# A nanobody against ribosomal protein uS11

The target was the bacterial small ribosomal subunit protein uS11.

Target sequence: MSYKKKTKKQKRQIDSAIAHVKSTFNNTLVSITTEDGDVLLRSSSGALGFKGARKGTPFVASQIGTNLAKEMVAMGIKSLEVNLQGPGSGRDSIVRAFQSSGLNISTLRDVTPLPHNGCRAPKKRRV

Starting nanobody, numbered sequentially along the chain: DVQLVESGGGLVQPGGSLRLSCAASESISSFNYMAWYRQGPGEQRELVAVITRRDRTNYADSVKGRFTISRDNAKNMVYLLMSNLRPEDTAVYYCNRGLRDPWGQGTQVTVSS

Modelled complex:
């Protein structure tokens, strides 16, 4: 690539990111993305080598969080928005791991889908 | 495993420039990011620069404005252009796709008058 190609677009720094934490009874899945949706990091209980469905514990979630936070800090990420989804017990452990690693949690939201209340009268369909 | 080969290091005077190269055995376009790290004598490995698949970059504060990370997906190469080198930049430089094994051998950069 030519080193002197004149581009006026400054490369955007990755100072902040969004953590998408999906917690189930048997697993914790995490992806780290930019605000544009570009995936930077992924991890899960299985990706770290933990085995057995019972490894959806707060301890395993803490290990996921610590490893991801280490990677995020190593990439220069400083600020993190966290979206939590699902009922699993490891959600708080991951958030604590992010905080204890020096990341600034700018937003913490529970984005678990609300039950769809579809009791409206449907429009009639004629066939 | 991914194999990584760093090159381009050498002995240079303060204020000088070097370009480091990193060849990977797998397509670098498939990784979420590539990074350069360095390890000085008796020190832990530290981040120098990051480039993502969509060309977002980040730099350690100690090298901002002096170092530039780039990549060439067609050649499957990642580069680190180092300018205005200082003695404290002396280290073995490594590229990788994260803090993961395996690592390459690294390339030595020595800045000495």
């Amino acid at each position: 690539m030519s080193y002197k190609k004149k581009t006026k677009k400054q490369k955007r720094q990755i100072d902040s990111a969004i953590a998408h934490v999906k917690s189930t009874f048997n697993n914790t899945l995490v992806s780290i993305t930019t605000e544009d949706g570009d995936v930077l990091l992924r991890s899960s209980s299985g990706a770290l080598g933990f085995k057995g469905a019972r490894k959806g514990t707060p301890f395993v979630a803490s290990q996921i969080g610590t490893n991801l936070a280490k990677e995020m800090v190593a990439m220069g990420i400083k600020s993190l928005e966290v979206n939590l989804q699902g009922p699993g017990s490891g959600r708080d452990s991951i958030v604590r791991a992010f905080q204890s690693s020096g990341l600034n949690i700018s937003t913490l939201r529970d984005v678990t889908p609300l039950p769809h209340n579809g009791c409206r009268a449907p429009k009639k369909r004629r066939v | 495993d991914v194999q990584l080969v760093e090159s381009g290091g050498g002995l240079v005077q303060p204020g000088g420039s070097l370009r480091l190269s990193c060849a990977a055995s797998e397509s670098i376009s498939s990784f979420n990011y590539m990074a350069w790290y360095r390890q000085g004598p008796g020190e832990q490995r530290e981040l120098v620069a990051v480039i993502t698949r969509r060309d977002r970059t980040n730099y350690a504060d100690s090298v901002k404005g002096r170092f530039t990370i780039s990549r060439d997906n067609a050649k499957n190469m990642v580069y680190l252009l180092m300018s205005n080198l200082r003695p404290e930049d002396t280290a073995v430089y490594y590229c990788n796709r994260g803090l993961r094994d395996p690592w390459g051998q690294g390339t030595q950069v020595t800045v000495s008058s």

Every structure and binding effect described here was computed, and none was measured.

## Round 1

We began with p.Arg56Phe/p.Thr57Trp/p.Leu99Val, a predicted gain that became the parent. In CDR2, Arg56 had paired with target Asp36 but lay near target Arg12, a like charge. Phe56 gave up the salt bridge, presumably relieved the repulsion, and still lay against Arg12, Ile14 and Thr34. Trp57 added packing on target Arg12 and Gln13 and a backbone hydrogen bond to Ile14. In CDR3, Val99 touched target Glu71 instead of Ala74.

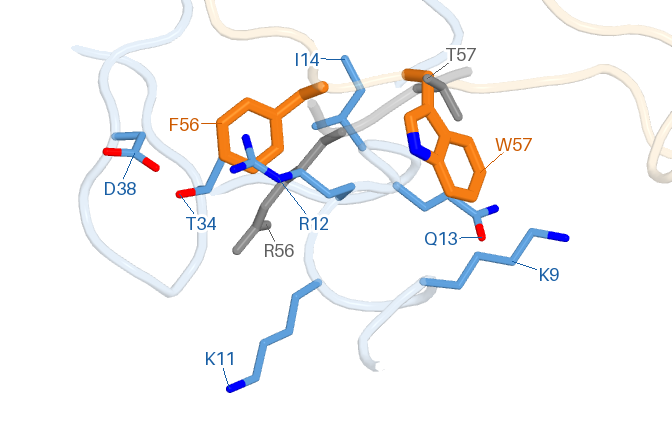
Binder p.Arg56Phe/p.Thr57Trp beside target Arg12, Gln13 and Ile14, with old side chains gray, new ones orange and target residues blue. Each close-up shows one of several predicted models, with close polar atoms joined by dashes; some don't hold up in repeat predictions, and the text doesn't count them.

## Round 2

Next came p.Phe56Trp/p.Asp101Ala, which scored above the parent and replaced it. The larger ring at 56 reached target Lys11, Gln13 and Asp36 and hydrogen-bonded to Asp38, something phenylalanine's ring cannot do. Binder position 101 had no steady contact either way, making tryptophan the likelier contributor.

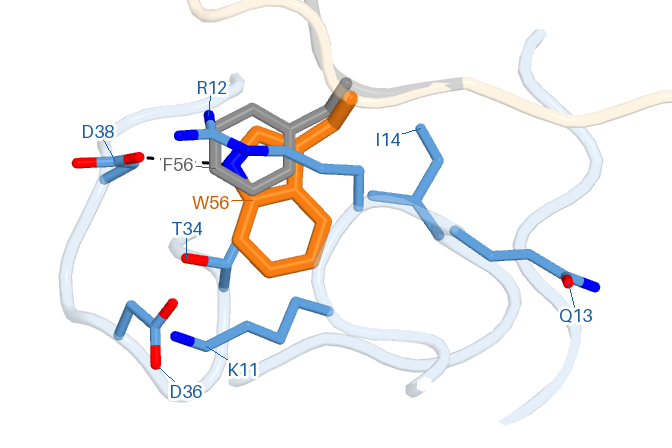
Binder p.Phe56Trp among target Lys11, Arg12, Gln13, Ile14, Asp36 and Asp38.

## Round 3

With p.Trp56Ser/p.Val99Arg we saw a large predicted loss, and the parent stayed. Of the tryptophan's broad footprint, serine retained only target Ile14. Arg99 formed a salt bridge with target Glu71, but the pose shifted and binder Tyr33 lost its hydrogen bond to that glutamate. A new charge pair apparently could not compensate.

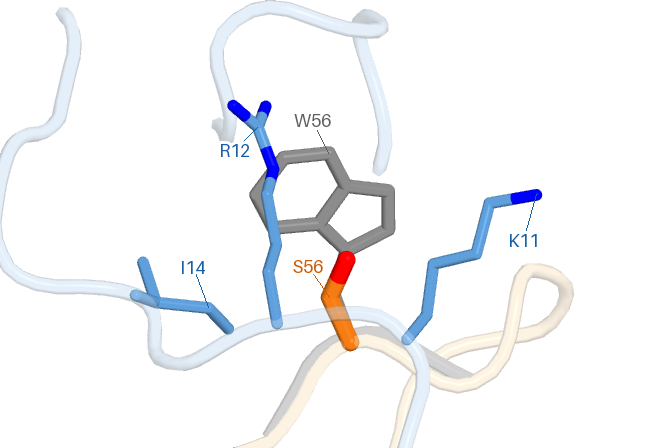
Binder p.Trp56Ser near target Lys11, Arg12 and Ile14, with the parent laid onto the new pose.

## Round 4

The combination p.Asn32Val/p.Tyr33Asp/p.Thr52Tyr scored far below the parent and was dropped. No reliable pose emerged, so we could reason only from the parent. There, binder Asn32 and Thr52 touched target Leu40, while Tyr33 rested on Met75 and bonded to Glu71. Aspartate would remove that ring and bring acid near acid.

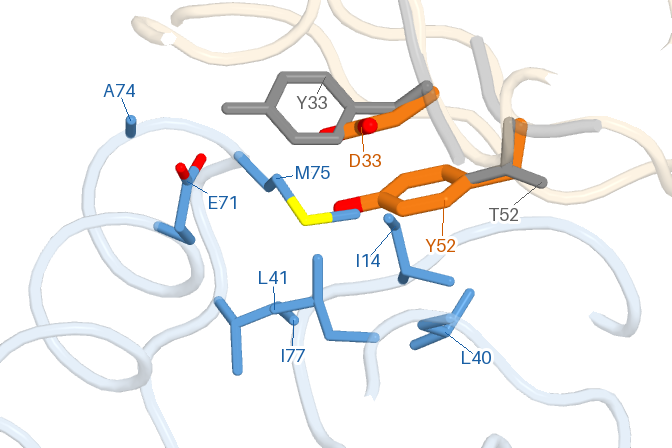
Binder p.Tyr33Asp/p.Thr52Tyr laid onto the parent's pose, near target Leu40, Glu71 and Met75.

## Round 5

We then tried p.Asn32Arg/p.Val99Ser, which was predicted to destabilize the complex greatly and was not kept. In CDR1, Arg32 traded packing on target Leu40 for a probably repulsive approach to Arg42. Ser99 only grazed target Glu71, where valine had packed and made a backbone hydrogen bond.

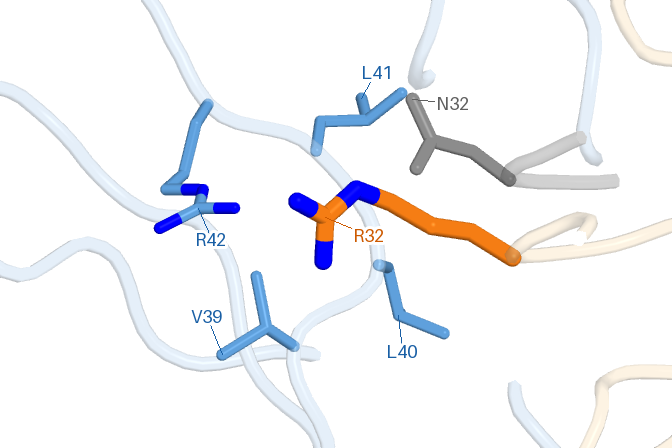
Binder p.Asn32Arg beside target Leu40, Leu41 and Arg42.

## Round 6

For p.Trp56Glu/p.Trp57Asp, the predicted loss was large, and we kept the parent. The variant could not be placed with confidence. Acids might seem suited to target Lys11 and Arg12, but they replaced both rings covering that stretch, and position 56 also faced the acidic Asp36 and Asp38.

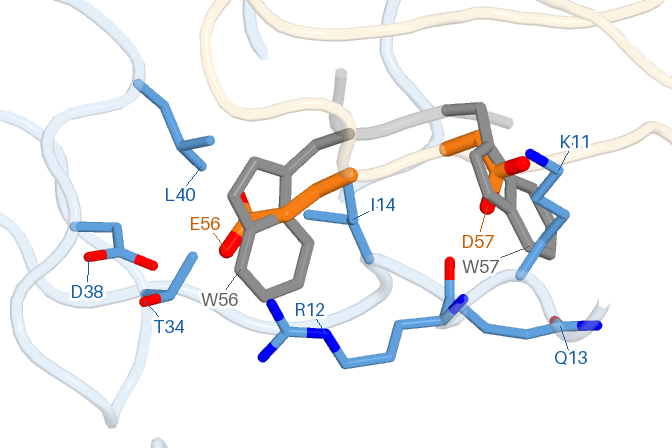
Binder p.Trp56Glu/p.Trp57Asp near target Lys11, Arg12, Ile14 and Asp38.

## Round 7

The mutations p.Thr52Tyr/p.Trp57Leu/p.Arg100Leu scored far below the parent and were set aside. Again the pose was uncertain. Tyrosine may have crowded target Leu40, and leucine offered less surface to Arg12 and Gln13. Binder Arg100 had only brushed the target.

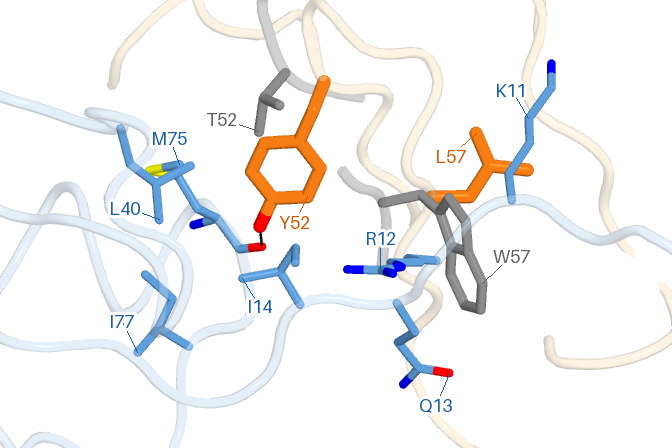
Binder p.Thr52Tyr/p.Trp57Leu near target Arg12, Gln13 and Leu40.

## Round 8

Then came p.Trp56Ile/p.Trp57Asn/p.Gly98His, predicted to destabilize the complex markedly, so the parent stood. Ile56 kept some packing but could not hydrogen-bond to target Asp38. Asn57 lost the backbone pairing with target Arg12 and Ile14, suggesting a loosened CDR2. His98, like the glycine, hardly met the target.

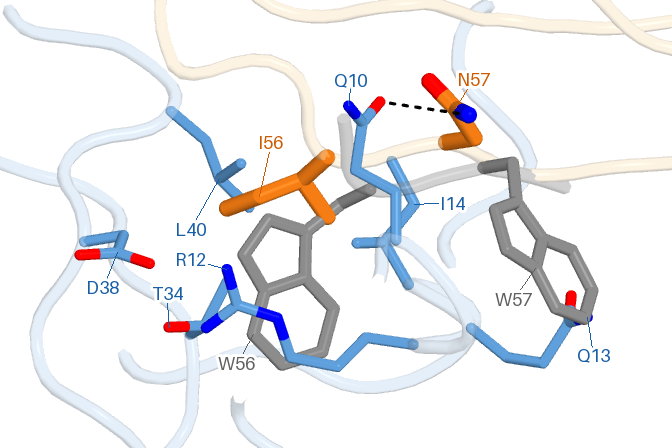
Binder p.Trp56Ile/p.Trp57Asn beside target Arg12, Gln13, Ile14 and Asp38.

## Round 9

The set p.Trp56Arg/p.Asn58Tyr/p.Gly98Arg gave a predicted loss and was not adopted. In a shifted pose, Arg56 paired with target Asp38, Tyr58 hydrogen-bonded to Thr34, Asp36 and Asp38, and Arg98 touched Glu71. These contacts apparently did not repay the lost tryptophan packing, or Asn58's bonds to the backbone of target Ile14, Met75 and Gly76.

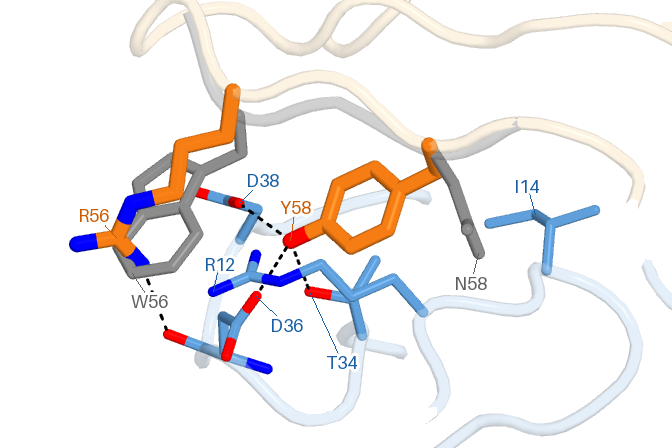
Binder p.Trp56Arg/p.Asn58Tyr near target Thr34, Asp36 and Asp38, with the parent laid onto the new pose.

## Round 10

We turned to p.Arg54Thr/p.Trp57Gly, which scored far below the parent and was discarded. Thr54 replaced a salt bridge to target Asp38 with a hydrogen bond. Gly57 preserved the backbone pairing but had no side chain to cover target Arg12 and Gln13. Either change could have been responsible.

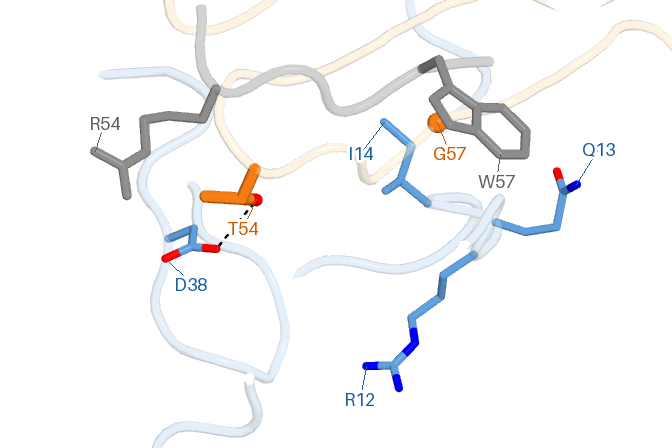
Binder p.Arg54Thr/p.Trp57Gly beside target Arg12, Gln13, Ile14 and Asp38.

## Round 11

With p.Tyr33Lys/p.Arg54Tyr, the complex was predicted to be much less stable, and the parent remained. There was no trustworthy pose to inspect. Lys33 might have complemented target Glu71, but it removed the ring on Met75, while Tyr54 removed the charge facing Asp38.

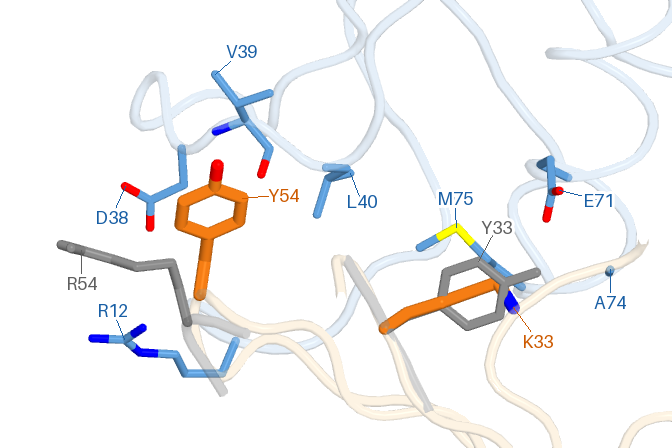
Binder p.Tyr33Lys/p.Arg54Tyr laid onto the parent's pose, near target Asp38, Glu71 and Met75.

## Round 12

The pair p.Arg54Thr/p.Arg100Gly scored about level with the parent, which we retained. Thr54 kept the backbone hydrogen bond to target Arg12 but lost Asp38, and Gly100 gave up only glancing contacts. The salt bridge therefore looked dispensable, pointing to the missing Trp57 as the main cost in round 10.

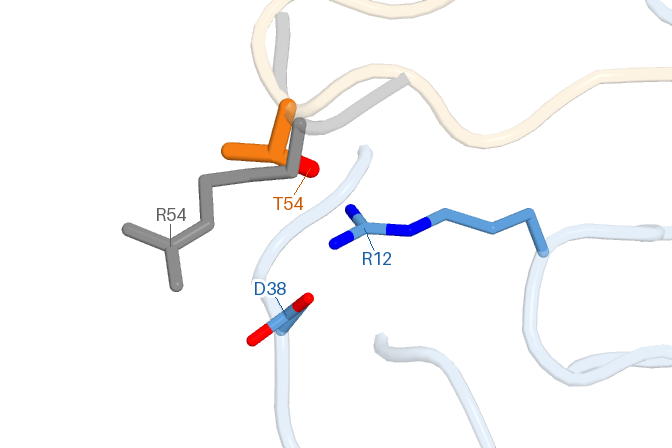
Binder p.Arg54Thr beside target Arg12 and Asp38.

## Round 13

Next, p.Trp57Leu/p.Val99Asn brought a large predicted loss and went no further. Leu57 held the backbone pairing without packing on target Arg12 and Gln13, again suggesting that the ring mattered. Asn99 scarcely reached target Glu71, and the binder's framework Tyr37 lost its hydrogen bond to the backbone of target Ala74.

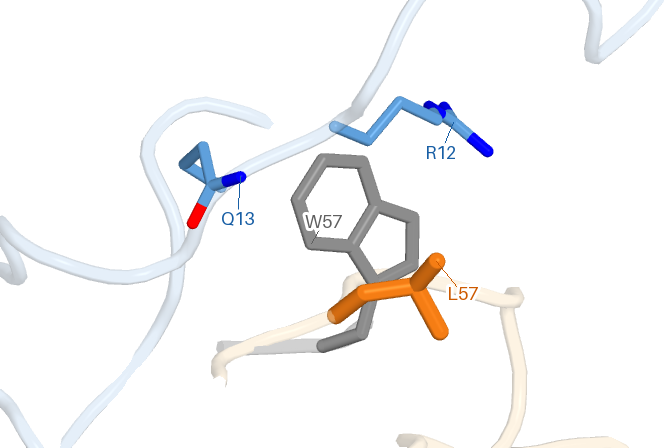
Binder p.Trp57Leu beside target Arg12 and Gln13.

## Round 14

The mutations p.Ser30Arg/p.Arg54Lys were predicted to stabilize the complex and gave us a new parent. The contacts did not explain why. Binder position 30 had no steady partner before or after, and Lys54 merely packed on target Asp38, although later models showed the salt bridge and the backbone bond to Arg12 again.

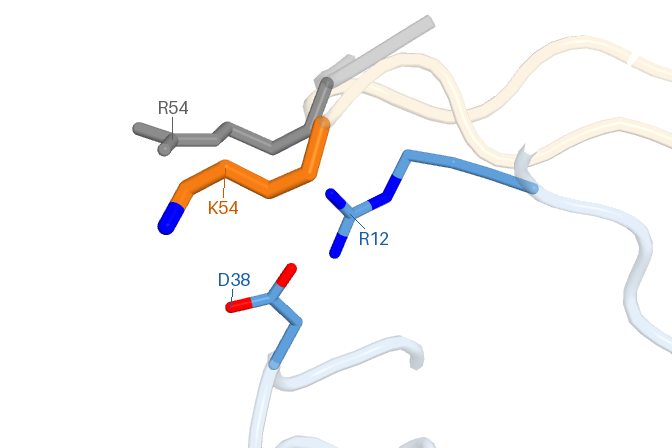
Binder p.Arg54Lys beside target Arg12 and Asp38.

## Round 15

We followed with p.Asn32Asp/p.Asn58Thr/p.Val99Asn, which scored far below this parent and was dropped. Its pose was unresolved. Asn58's amide had linked target Gln13, Ile14, Met75 and Gly76, a span threonine might not manage. The other mutations put a charge beside target Leu41 and removed valine's packing on Lys70 and Glu71.

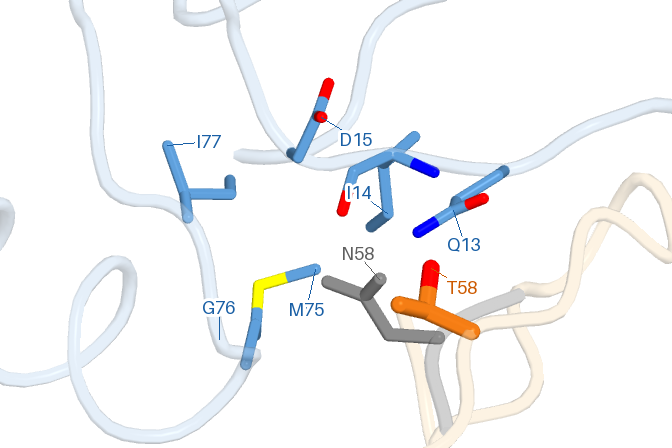
Binder p.Asn58Thr laid onto the parent's pose, near target Gln13, Ile14, Met75 and Gly76.

## Round 16

For p.Tyr33Trp/p.Asp55Asn, we saw a large predicted loss and kept the parent. Trp33 still bonded to target Glu71 and packed on Met75, even adding Ala74. Asn55 lost only a faint touch on target Arg12. These small differences did not account for the drop.

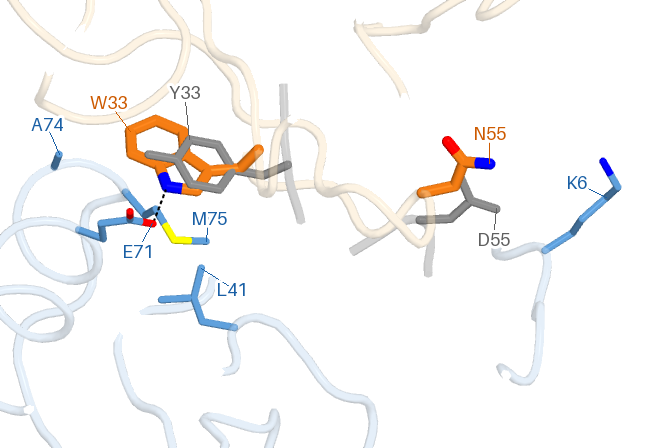
Binder p.Tyr33Trp/p.Asp55Asn, with target Lys6, Glu71, Ala74 and Met75.

## Round 17

The pair p.Thr52Ala/p.Tyr59Ile produced a predicted gain and was carried forward. Ala52 largely withdrew from target Leu40, and binder Trp56 now packed there, although Asn58 lost its hold on target Ile14. The smaller residue may have made room for the ring. Binder position 59 had no lasting contact, but its contribution was not tested separately.

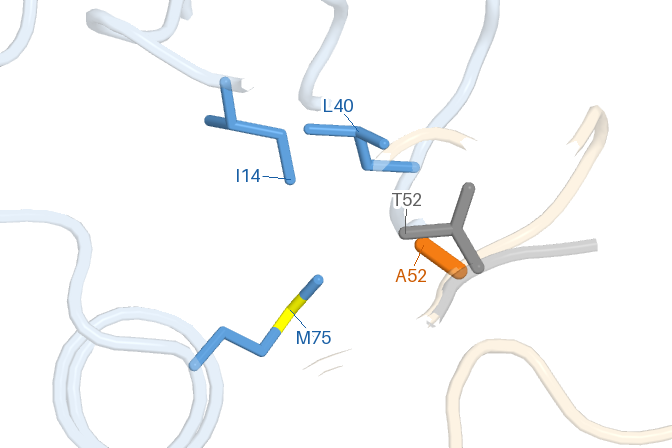
Binder p.Thr52Ala near target Ile14, Leu40 and Met75.

## Round 18

Then p.Asn32Gly/p.Tyr33Trp scored far below the parent and was discarded. Both positions lost their packing on target Leu41, though Trp33 kept the Glu71 bond. Binder Trp56, Asn58 and Val99 also shed contacts. Trp33 had now appeared twice in large predicted losses, hinting at a poor fit for the bigger ring.

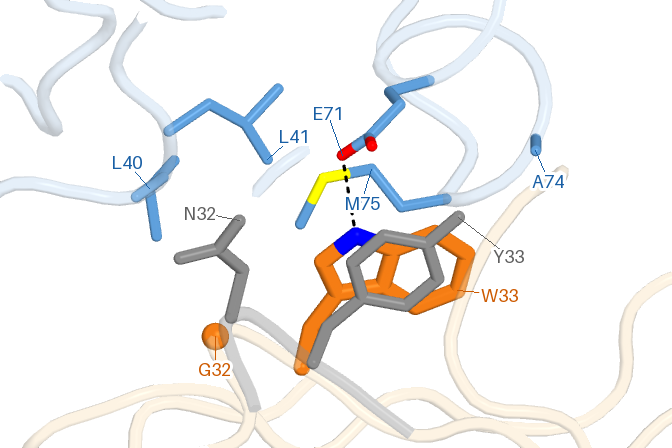
Binder p.Asn32Gly/p.Tyr33Trp near target Leu40, Leu41, Glu71 and Met75.

## Round 19

The combination p.Ala52Asn/p.Lys54Asp/p.Trp56Tyr was predicted to destabilize the complex severely, leaving the parent in place. No dependable pose was found. Asp54 would face target Asp38 with a like charge, Asn52 would refill the space by Leu40, and Tyr56 would offer a smaller ring.

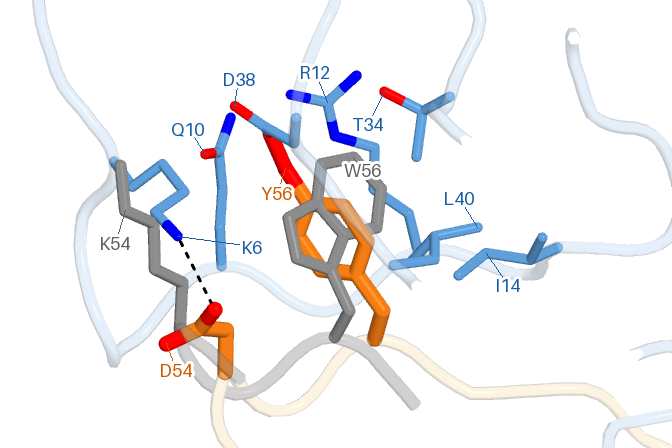
Binder p.Lys54Asp/p.Trp56Tyr near target Arg12, Ile14, Asp38 and Leu40.

## The resulting design

The best design came from round 17. It scored far above the start, had a confidently predicted interface, and carried p.Ser30Arg/p.Thr52Ala/p.Arg54Lys/p.Arg56Trp/p.Thr57Trp/p.Tyr59Ile/p.Leu99Val/p.Asp101Ala.

Final sequence: DVQLVESGGGLVQPGGSLRLSCAASESISRFNYMAWYRQGPGEQRELVAVIARKDWWNIADSVKGRFTISRDNAKNMVYLLMSNLRPEDTAVYYCNRGVRAPWGQGTQVTVSS

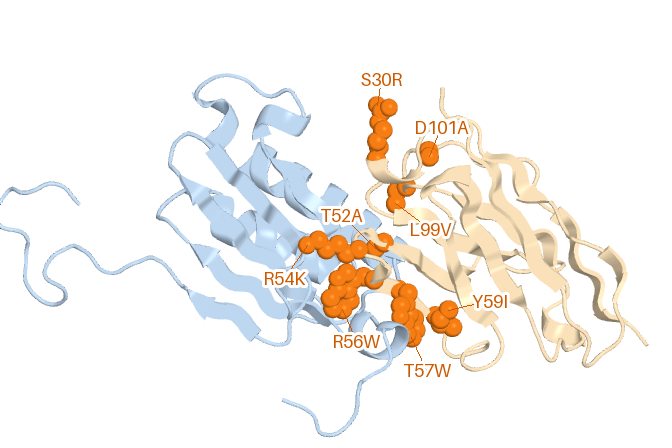
The final complex, with the target pale blue, the binder pale orange and side chains that differ from the start as orange spheres.

## What the predictions favored

Mutations always came in groups, so single-position preferences remained inferences. Above all, the predictions favored tryptophans at binder positions 56 and 57. The first spread across target Arg12 to Ile14 and the Thr34 to Leu40 region, donating a hydrogen bond to Asp38. The second covered Arg12 and Gln13 while its backbone paired with the target's. Nearby, they favored a small residue at 52, lysine at 54 facing Asp38, and Asn58's amide against the backbone of Met75 and Gly76.

Along the target's helix, they favored Tyr33 on Glu71 and Met75, compact nonpolar Val99 on Lys70 and Glu71, and framework Tyr37 bonded to Ala74. Asn32 was best left beside target Leu41.

They disfavored variants that shrank either tryptophan, replaced Tyr33, enlarged position 52, made 99 polar, or placed like charges together, as with arginine at 32 or acid at 54. In these models, broad ring packing and backbone hydrogen bonds appeared to matter more than additional salt bridges.